# Editing a minibinder against an Aha1 family protein

The surface our binder covers has two parts: an exposed strand edge and, beside it, a largely hydrophobic groove. It belongs to an Activator of Hsp90 ATPase 1 (Aha1) family protein from Sphingobacteriaceae.

Here is the target: MKNQICVTAQMLIRKPVEQVFQAFIDPAITVHFWFTKSSGKLETGKTIIWEWEMYAVKSTVKVKDIITNEKITVRWGPPETLVEFNFKSLSIDRTYVTIYQKDFQQSGD

And here is the 63-residue starting binder: MEITLPRPDGDLAELGALMAARDIARAFAERGIVDVELTFRAFNDDGEPPPDTYDVLVTIERQ

Modelled complex:
């Protein structure tokens, strides 16, 4: 096994799981808290371009899998990494979000 | 390690905090900085933590 770096970010979000999930699917919502432009909604099998216009940065996102209200899996690059967004409903208005990213290349590769 | 952010206001501020913390962690990982645990804590604008303070927990680990 290669020396792989794994990043995990997690937070309790005080919203229903449906709303949290939609916030990541629908760029009309996402642009208000994350990237500034998207070429479309996330759909399994599609390639989406995310942009942070203030930094002139574009990223290619290949949507691998979507499980409604539970998980979004994408390949994000270049260079490509695997990113999983996990959503767990804790109550009607509490969602635990875990974002996992792996397959980083070593610095300077 | 603990990093403090101003308490987010508005309907999407918690998600904004999560993604900012994740993007910082990605930047560390891309530069090969590993074996780090970070806590980002939301607090109100006057420096007081909210009653239901929620932290963004970030880890960067080598497998």
């Amino acid at each position: 096994m290669k020396n792989q770096i794994c990043v995990t970010a997690q937070m309790l979000i005080r919203k229903p799981v449906e709303q949290v999930f939609q916030a990541f699917i629908d760029p009309a919502i996402t642009v208000h808290f994350w990237f500034t432009k998207s070429s479309g909604k996330l759909e399994t099998g599609k390639t989406i371009i995310w942009e942070w216009e203030m930094y002139a940065v574009k990223s290619t996102v290949k949507v691998k899998d979507i499980i409604t209200n539970e998980k979004i899996t994408v390949r994000w690059g270049p260079p490509e990494t695997l990113v999983e967004f996990n959503f767990k409903s804790l109550s009607i208005d509490r969602t635990y979000v875990t974002i996992y990213q792996k397959d980083f290349q070593q610095s300077g590769d | 390690m603990e990093i403090t952010l101003p308490r987010p206001d508005g309907d999407l501020a918690e998600l904004g905090a999560l993604m900012a913390a994740r993007d910082i962690a990605r930047a560390f990982a891309e530069r090969g900085i590993v074996d780090v645990e970070l806590t980002f804590r939301a607090f109100n604008d006057d420096g007081e933590p909210p009653p239901d303070t929620y932290d963004v927990l970030v880890t960067i680990e080598r497998q």

The binder's third strand pairs with that edge, and its helix lies along the groove. Each step edits the best design so far, the current lead. All structures and binding changes are computed predictions, not measurements.

## 1. Positions 30, 57 and 61

We begin with arginine in place of Glu30, Leu57 and Glu61. The first, on the helix, touches target Phe104; the others pair backbones with target Gln10 and Cys6. Modeled binding appears unaffected, so we keep the starting design. The pairing survives, presumably because it runs through the main chain.

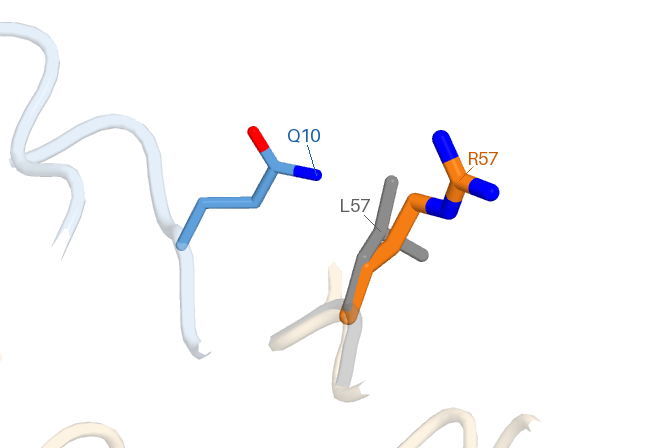
Arginine in place of Leu57 beside target Gln10, with the old side chain gray, the new orange and the target blue. Dashes in these pictures mark polar contacts in a single prediction; the description keeps to bonds found in a majority of the models.

## 2. Positions 12 and 30

Next comes glutamine in place of Leu12, a loop residue against target Ile29 and Phe33, and glycine in place of Glu30, beside target Phe104. The prediction flags a large affinity loss. No reliable pose emerges, but glutamine may suit that oily patch poorly, and glycine may loosen the helix.

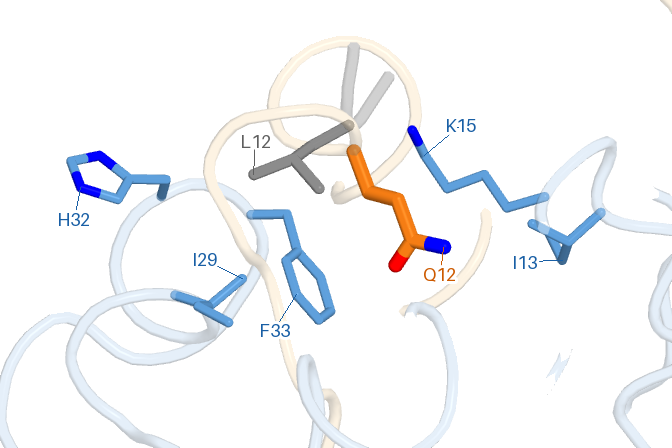
Glutamine in place of Leu12, overlaid on the earlier pose near target Ile29 and Phe33.

## 3. Positions 34 and 57

Now take alanine in place of Val34, a loop contact with target Ile5, and phenylalanine in place of Leu57, opposite target Gln10. Predicted association is favored, making this the current lead. Both positions keep their partners, while binder Tyr54 shifts from target Arg14 to Met11. These contacts don't clearly explain the gain.

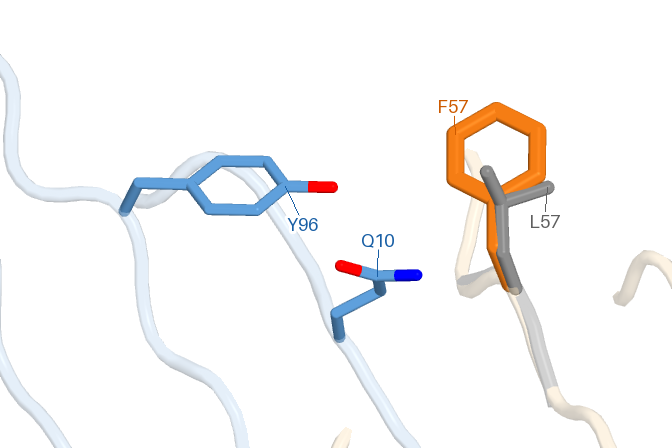
Phenylalanine in place of Leu57, near target Gln10 and Tyr96.

## 4. Positions 54 and 60

The pairing strand receives tryptophan in place of Tyr54 and phenylalanine in place of Ile60, which touch target Met11 and Val7 respectively. The computed consequence for complex formation is a large loss. Both contacts persist, so poorly fitting bulk is only a guess.

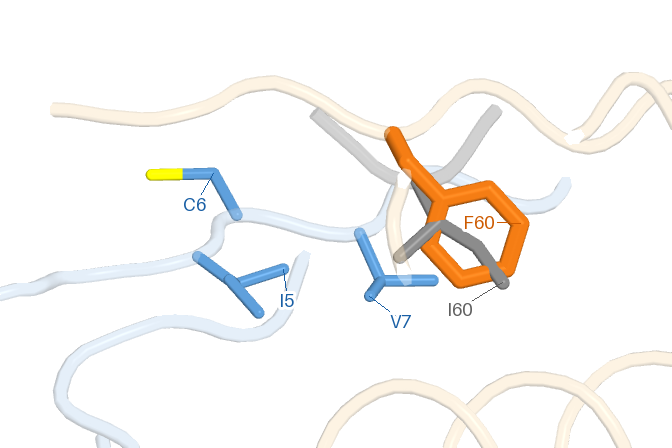
Phenylalanine in place of Ile60, near target Ile5, Cys6 and Val7.

## 5. Positions 5 and 23

Here we model valine in place of Leu5, off the interface, and glycine in place of Asp23, which hydrogen-bonds from the helix to target Trp34. Predicted binding appears unchanged, and the current lead stays. The hydrogen bond disappears, suggesting it contributes little.

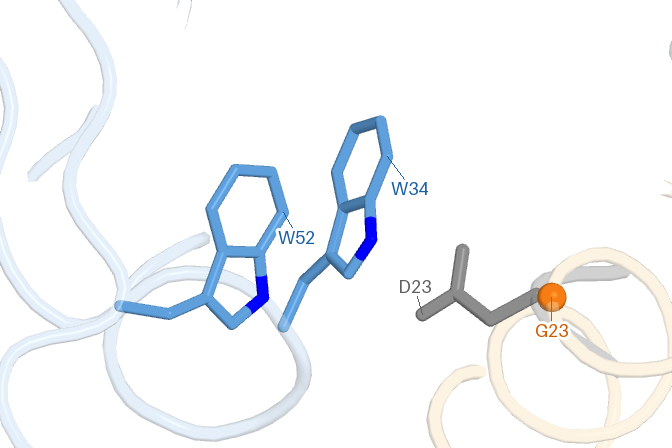
Glycine in place of Asp23, near target Trp34 and Trp52.

## 6. Positions 25 and 60

Consider tryptophan in place of Ala25, a helix residue grazing target Val7, with phenylalanine again in place of Ile60, against that same valine. A large affinity loss is predicted, with no dependable pose. Two losses now share Phe60, which casts suspicion on it, though neither isolates it.

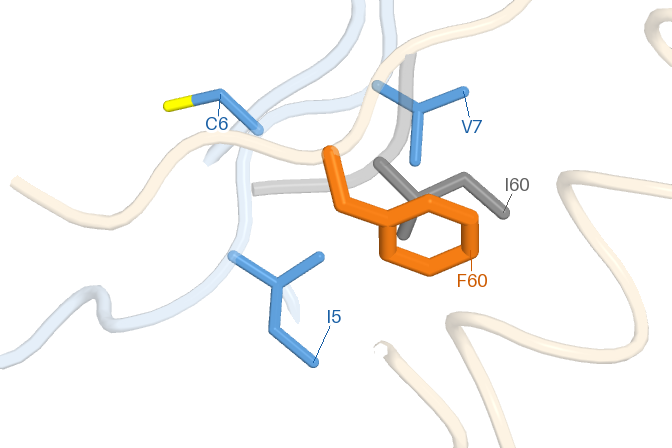
Phenylalanine in place of Ile60, alongside target Ile5 through Val7.

## 7. Positions 22, 30 and 54

This step puts leucine in place of Arg22, which reaches from the helix to target Ala9, Trp76 and Ile99 and hydrogen-bonds to Gln101. It adds arginine in place of Glu30 and leucine in place of Tyr54, beside target Phe104 and Met11 respectively. Modeled association is favored, and all three carry forward.

Leu22 retains target Ala9 and Ile99, while binder Arg26 takes over the hydrogen bond. Leucine plausibly suits this nonpolar groove better than a charge does, but its share of the gain is unknown.

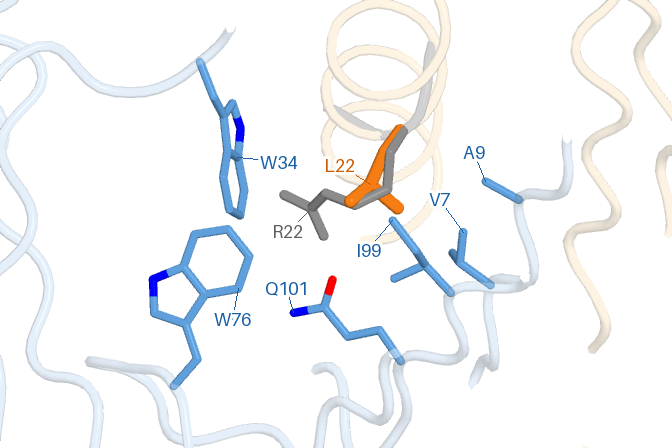
Leucine in place of Arg22, among target Ala9, Trp76, Ile99 and Gln101.

## 8. Positions 14, 58 and 61

Now we have arginine in place of Glu14, the helix's salt bridge to target Arg14. The strand takes alanine in place of Val58 and glycine in place of Glu61, opposite target Ala9 and Cys6. For complex formation, the computed result is a large loss. The bridge and a hydrogen bond to target Arg14 vanish. Charge repulsion and a floppier strand could both contribute.

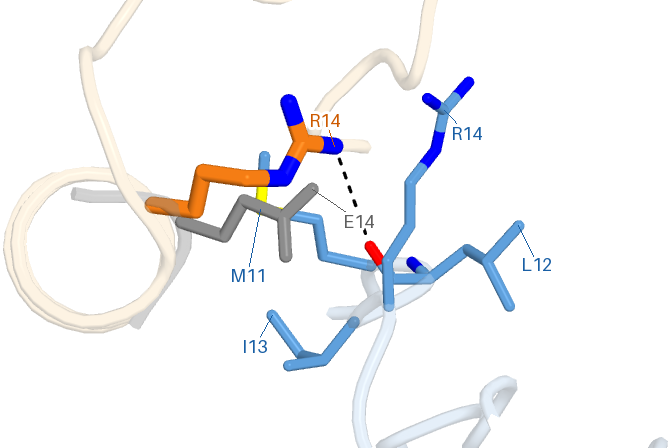
Arginine in place of Glu14, near target Met11 and Arg14.

## 9. Positions 30 and 62

We model histidine in place of Arg30, against target Phe104, and glutamine in place of Arg62, which meets target Asn3 and Ile5 at the strand's end. Predicted binding appears impaired. His30 adds target Pro79, but Gln62 loses target Ile5 and binder Arg26 leaves target Phe104, perhaps a poor trade.

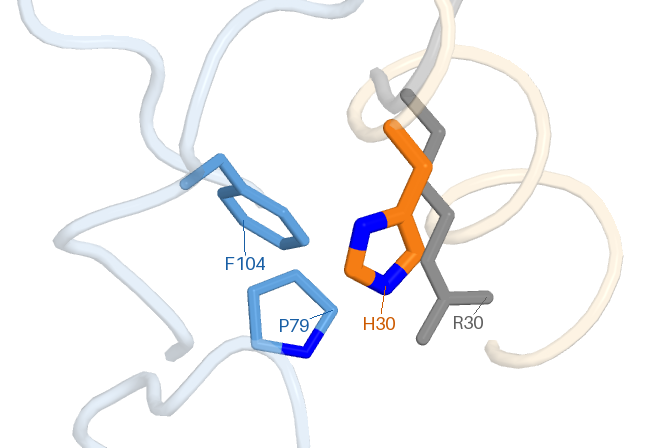
Histidine in place of Arg30, near target Pro79 and Phe104.

## 10. Positions 26, 39 and 49

Next is serine in place of Arg26, a helix residue touching target Trp76, Gln101 and Phe104. Off the interface come isoleucine in place of Thr39 and arginine in place of Pro49. The prediction flags an affinity gain, and this becomes the current lead. Ser26 still hydrogen-bonds to target Gln101 and touches Phe104. A short side chain may do this with less loss of freedom, although the other edits could matter too.

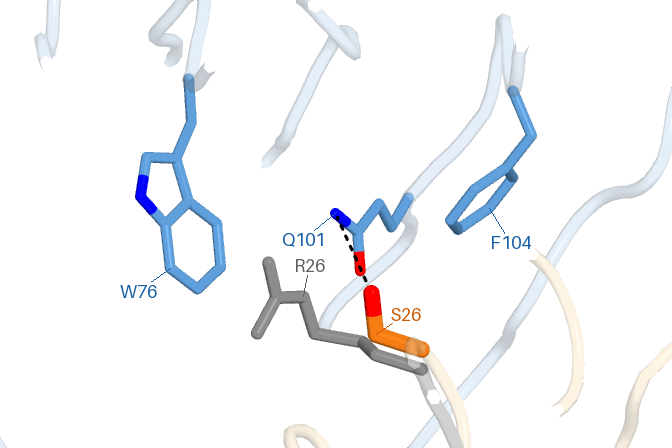
Serine in place of Arg26, near target Trp76, Gln101 and Phe104.

## 11. Positions 33, 45 and 61

The loops take valine in place of Ile33, which brushes target Ile5, and proline in place of Asp45, which lacks a lasting contact. Arginine also goes in place of Glu61, opposite target Cys6. Predicted association is on par with the current lead, which stays. The contacts are unchanged, probably explaining the tie.

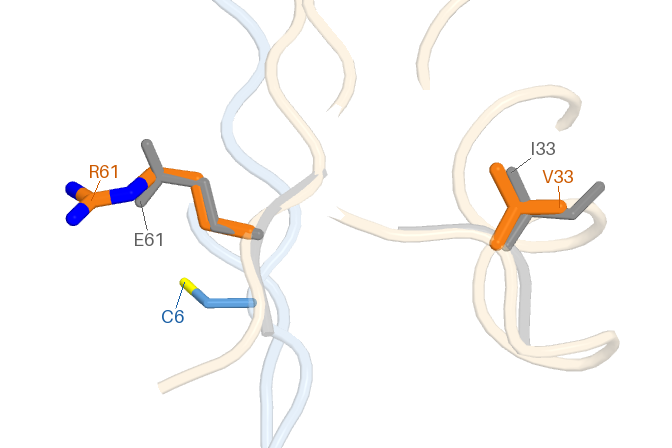
Arginine in place of Glu61 and valine in place of Ile33, with target Cys6.

## 12. Positions 15, 26 and 58

Take tryptophan in place of Leu15, a helix residue among target Ile13, Phe24 and Phe33. Add arginine in place of Ser26, bonded to target Gln101, and methionine in place of Val58, against target Ala9. The computed consequence for binding is a loss. Trp15 also reaches target Val20 and Phe87, but binder Leu18 and Met19 lose contacts, so the ring may displace its neighbors.

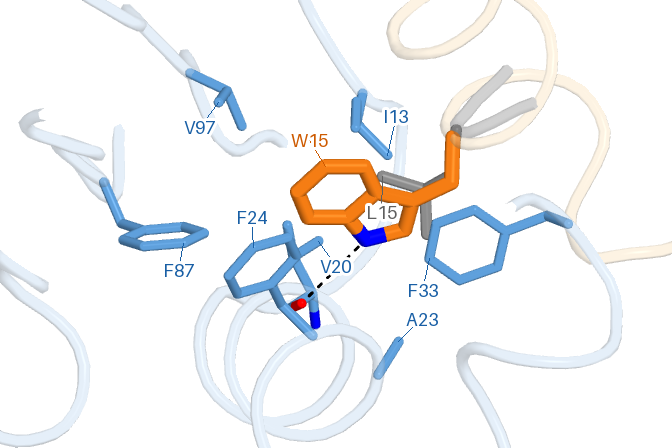
Tryptophan in place of Leu15, among target Ile13, Val20, Phe24 and Phe33.

## 13. Positions 23 and 62

Here it is tyrosine in place of Asp23, bonded to target Trp34, and alanine in place of Arg62, against target Asn3. Modeled binding appears weaker. Both contacts go. Since losing the hydrogen bond was tolerated in step 5, the shortened position 62 seems the likelier cause, though tyrosine's bulk could contribute.

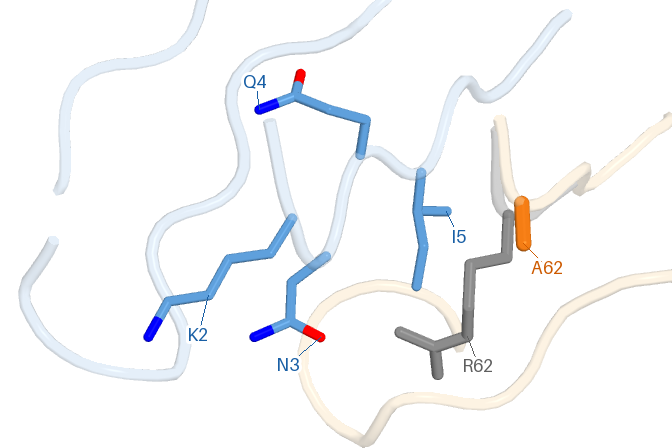
Alanine in place of Arg62, near target Asn3, Gln4 and Ile5.

## 14. Positions 48 and 61

Now comes proline in place of Glu48, in a loop off the interface, with arginine in place of Glu61, opposite target Cys6. The prediction signals no real affinity change, so neither is kept. The backbone pairing holds again, suggesting that charge at 61 matters little.

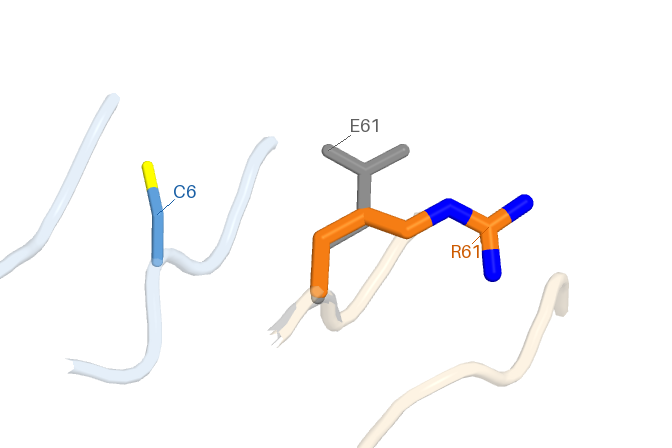
Arginine in place of Glu61, opposite target Cys6.

## 15. Positions 22, 29 and 62

This binder carries phenylalanine in place of Leu22, isoleucine in place of Ala29 and histidine in place of Arg62, which touch target Ile99, Phe104 and Asn3 respectively. Its predicted association is strongly disfavored. Both helix residues gain contacts, but His62 loses its partner, and binder Ala34 and Ile60 leave target Ile5 and Val7. A bulkier helix may pry that end away.

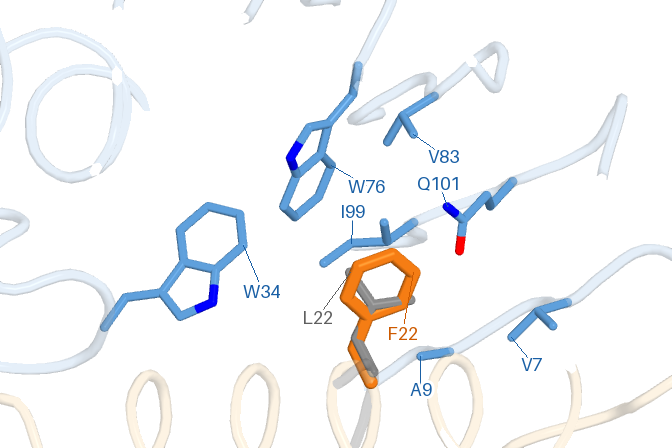
Phenylalanine in place of Leu22, among target Ala9, Trp76, Ile99 and Gln101.

## 16. Positions 17, 18 and 30

Along the helix, we have valine in place of Ala17, grazing target Met11, and tryptophan in place of Leu18, among target Ala9, Met11, Val97 and Ile99. Threonine goes in place of Arg30, which contacts target Pro79 and Phe104. Computed complex formation suffers a large loss. Trp18 gains neighbors, but binder Asp11 and Glu14 lose contacts, possibly through crowding. Thr30 also gives up target Phe104 and the hydrogen bond to Pro79.

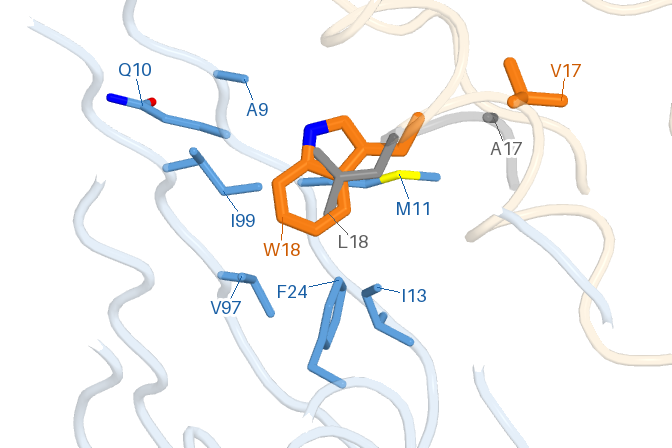
Tryptophan in place of Leu18 and valine in place of Ala17, near target Met11, Phe24 and Val97.

## 17. Positions 11, 14 and 19

We model glutamine in place of Asp11 and tryptophan in place of Glu14, the salt bridges to target Lys15 and Arg14. With them comes glutamate in place of Met19, nestled among target Phe24, Phe33, Trp34 and Ile99. Predicted binding appears severely impaired. Both bridges disappear, and Glu19 keeps only target Trp34. Losing charge pairs while putting a charge in an oily pocket is the likely reason.

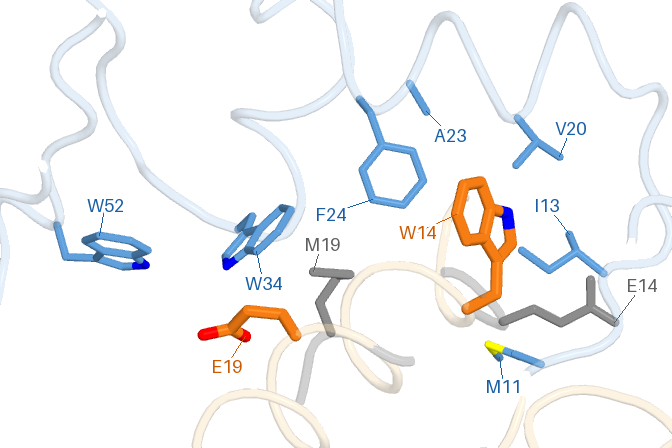
Tryptophan in place of Glu14 and glutamate in place of Met19, near target Ile13, Phe24 and Trp34.

## What this target wants

The best design combines steps 3, 7 and 10, and is predicted to bind far better than the start.

Its sequence is: MEITLPRPDGDLAELGALMAALDIASAFARRGIADVELIFRAFNDDGERPPDTLDVFVTIERQ

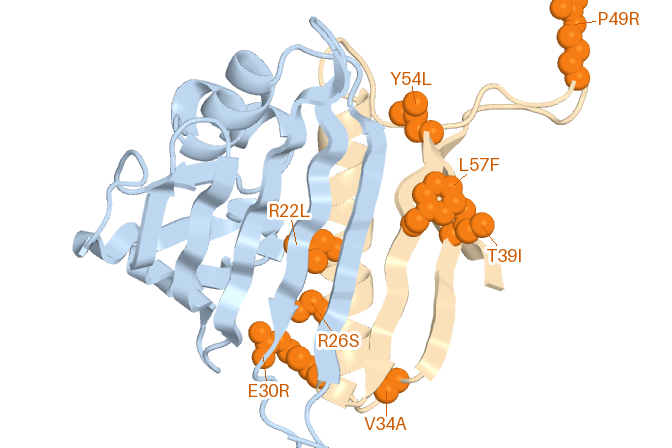
The final complex, with the target pale blue, the binder pale orange and changed side chains as orange spheres.

Because edits always came in groups, the lessons for single positions are inferences. The predictions favor medium-sized hydrophobic side chains in the groove, at binder Leu12, Leu15, Leu18, Met19 and Leu22. They favor acids at 11 and 14, facing target Lys15 and Arg14, and accommodate a small hydrogen-bonding residue at 26 for target Gln101.

Along the edge, they favor backbone pairing through binder positions 57, 59, 61 and 63, with Val58, Ile60 and Arg62 retained. They argue against polar residues at 12 or 19, a positive charge at 14, and large rings at 15, 18, 22 or 60. In these models, a bigger side chain often gains contacts while other binder residues lose theirs.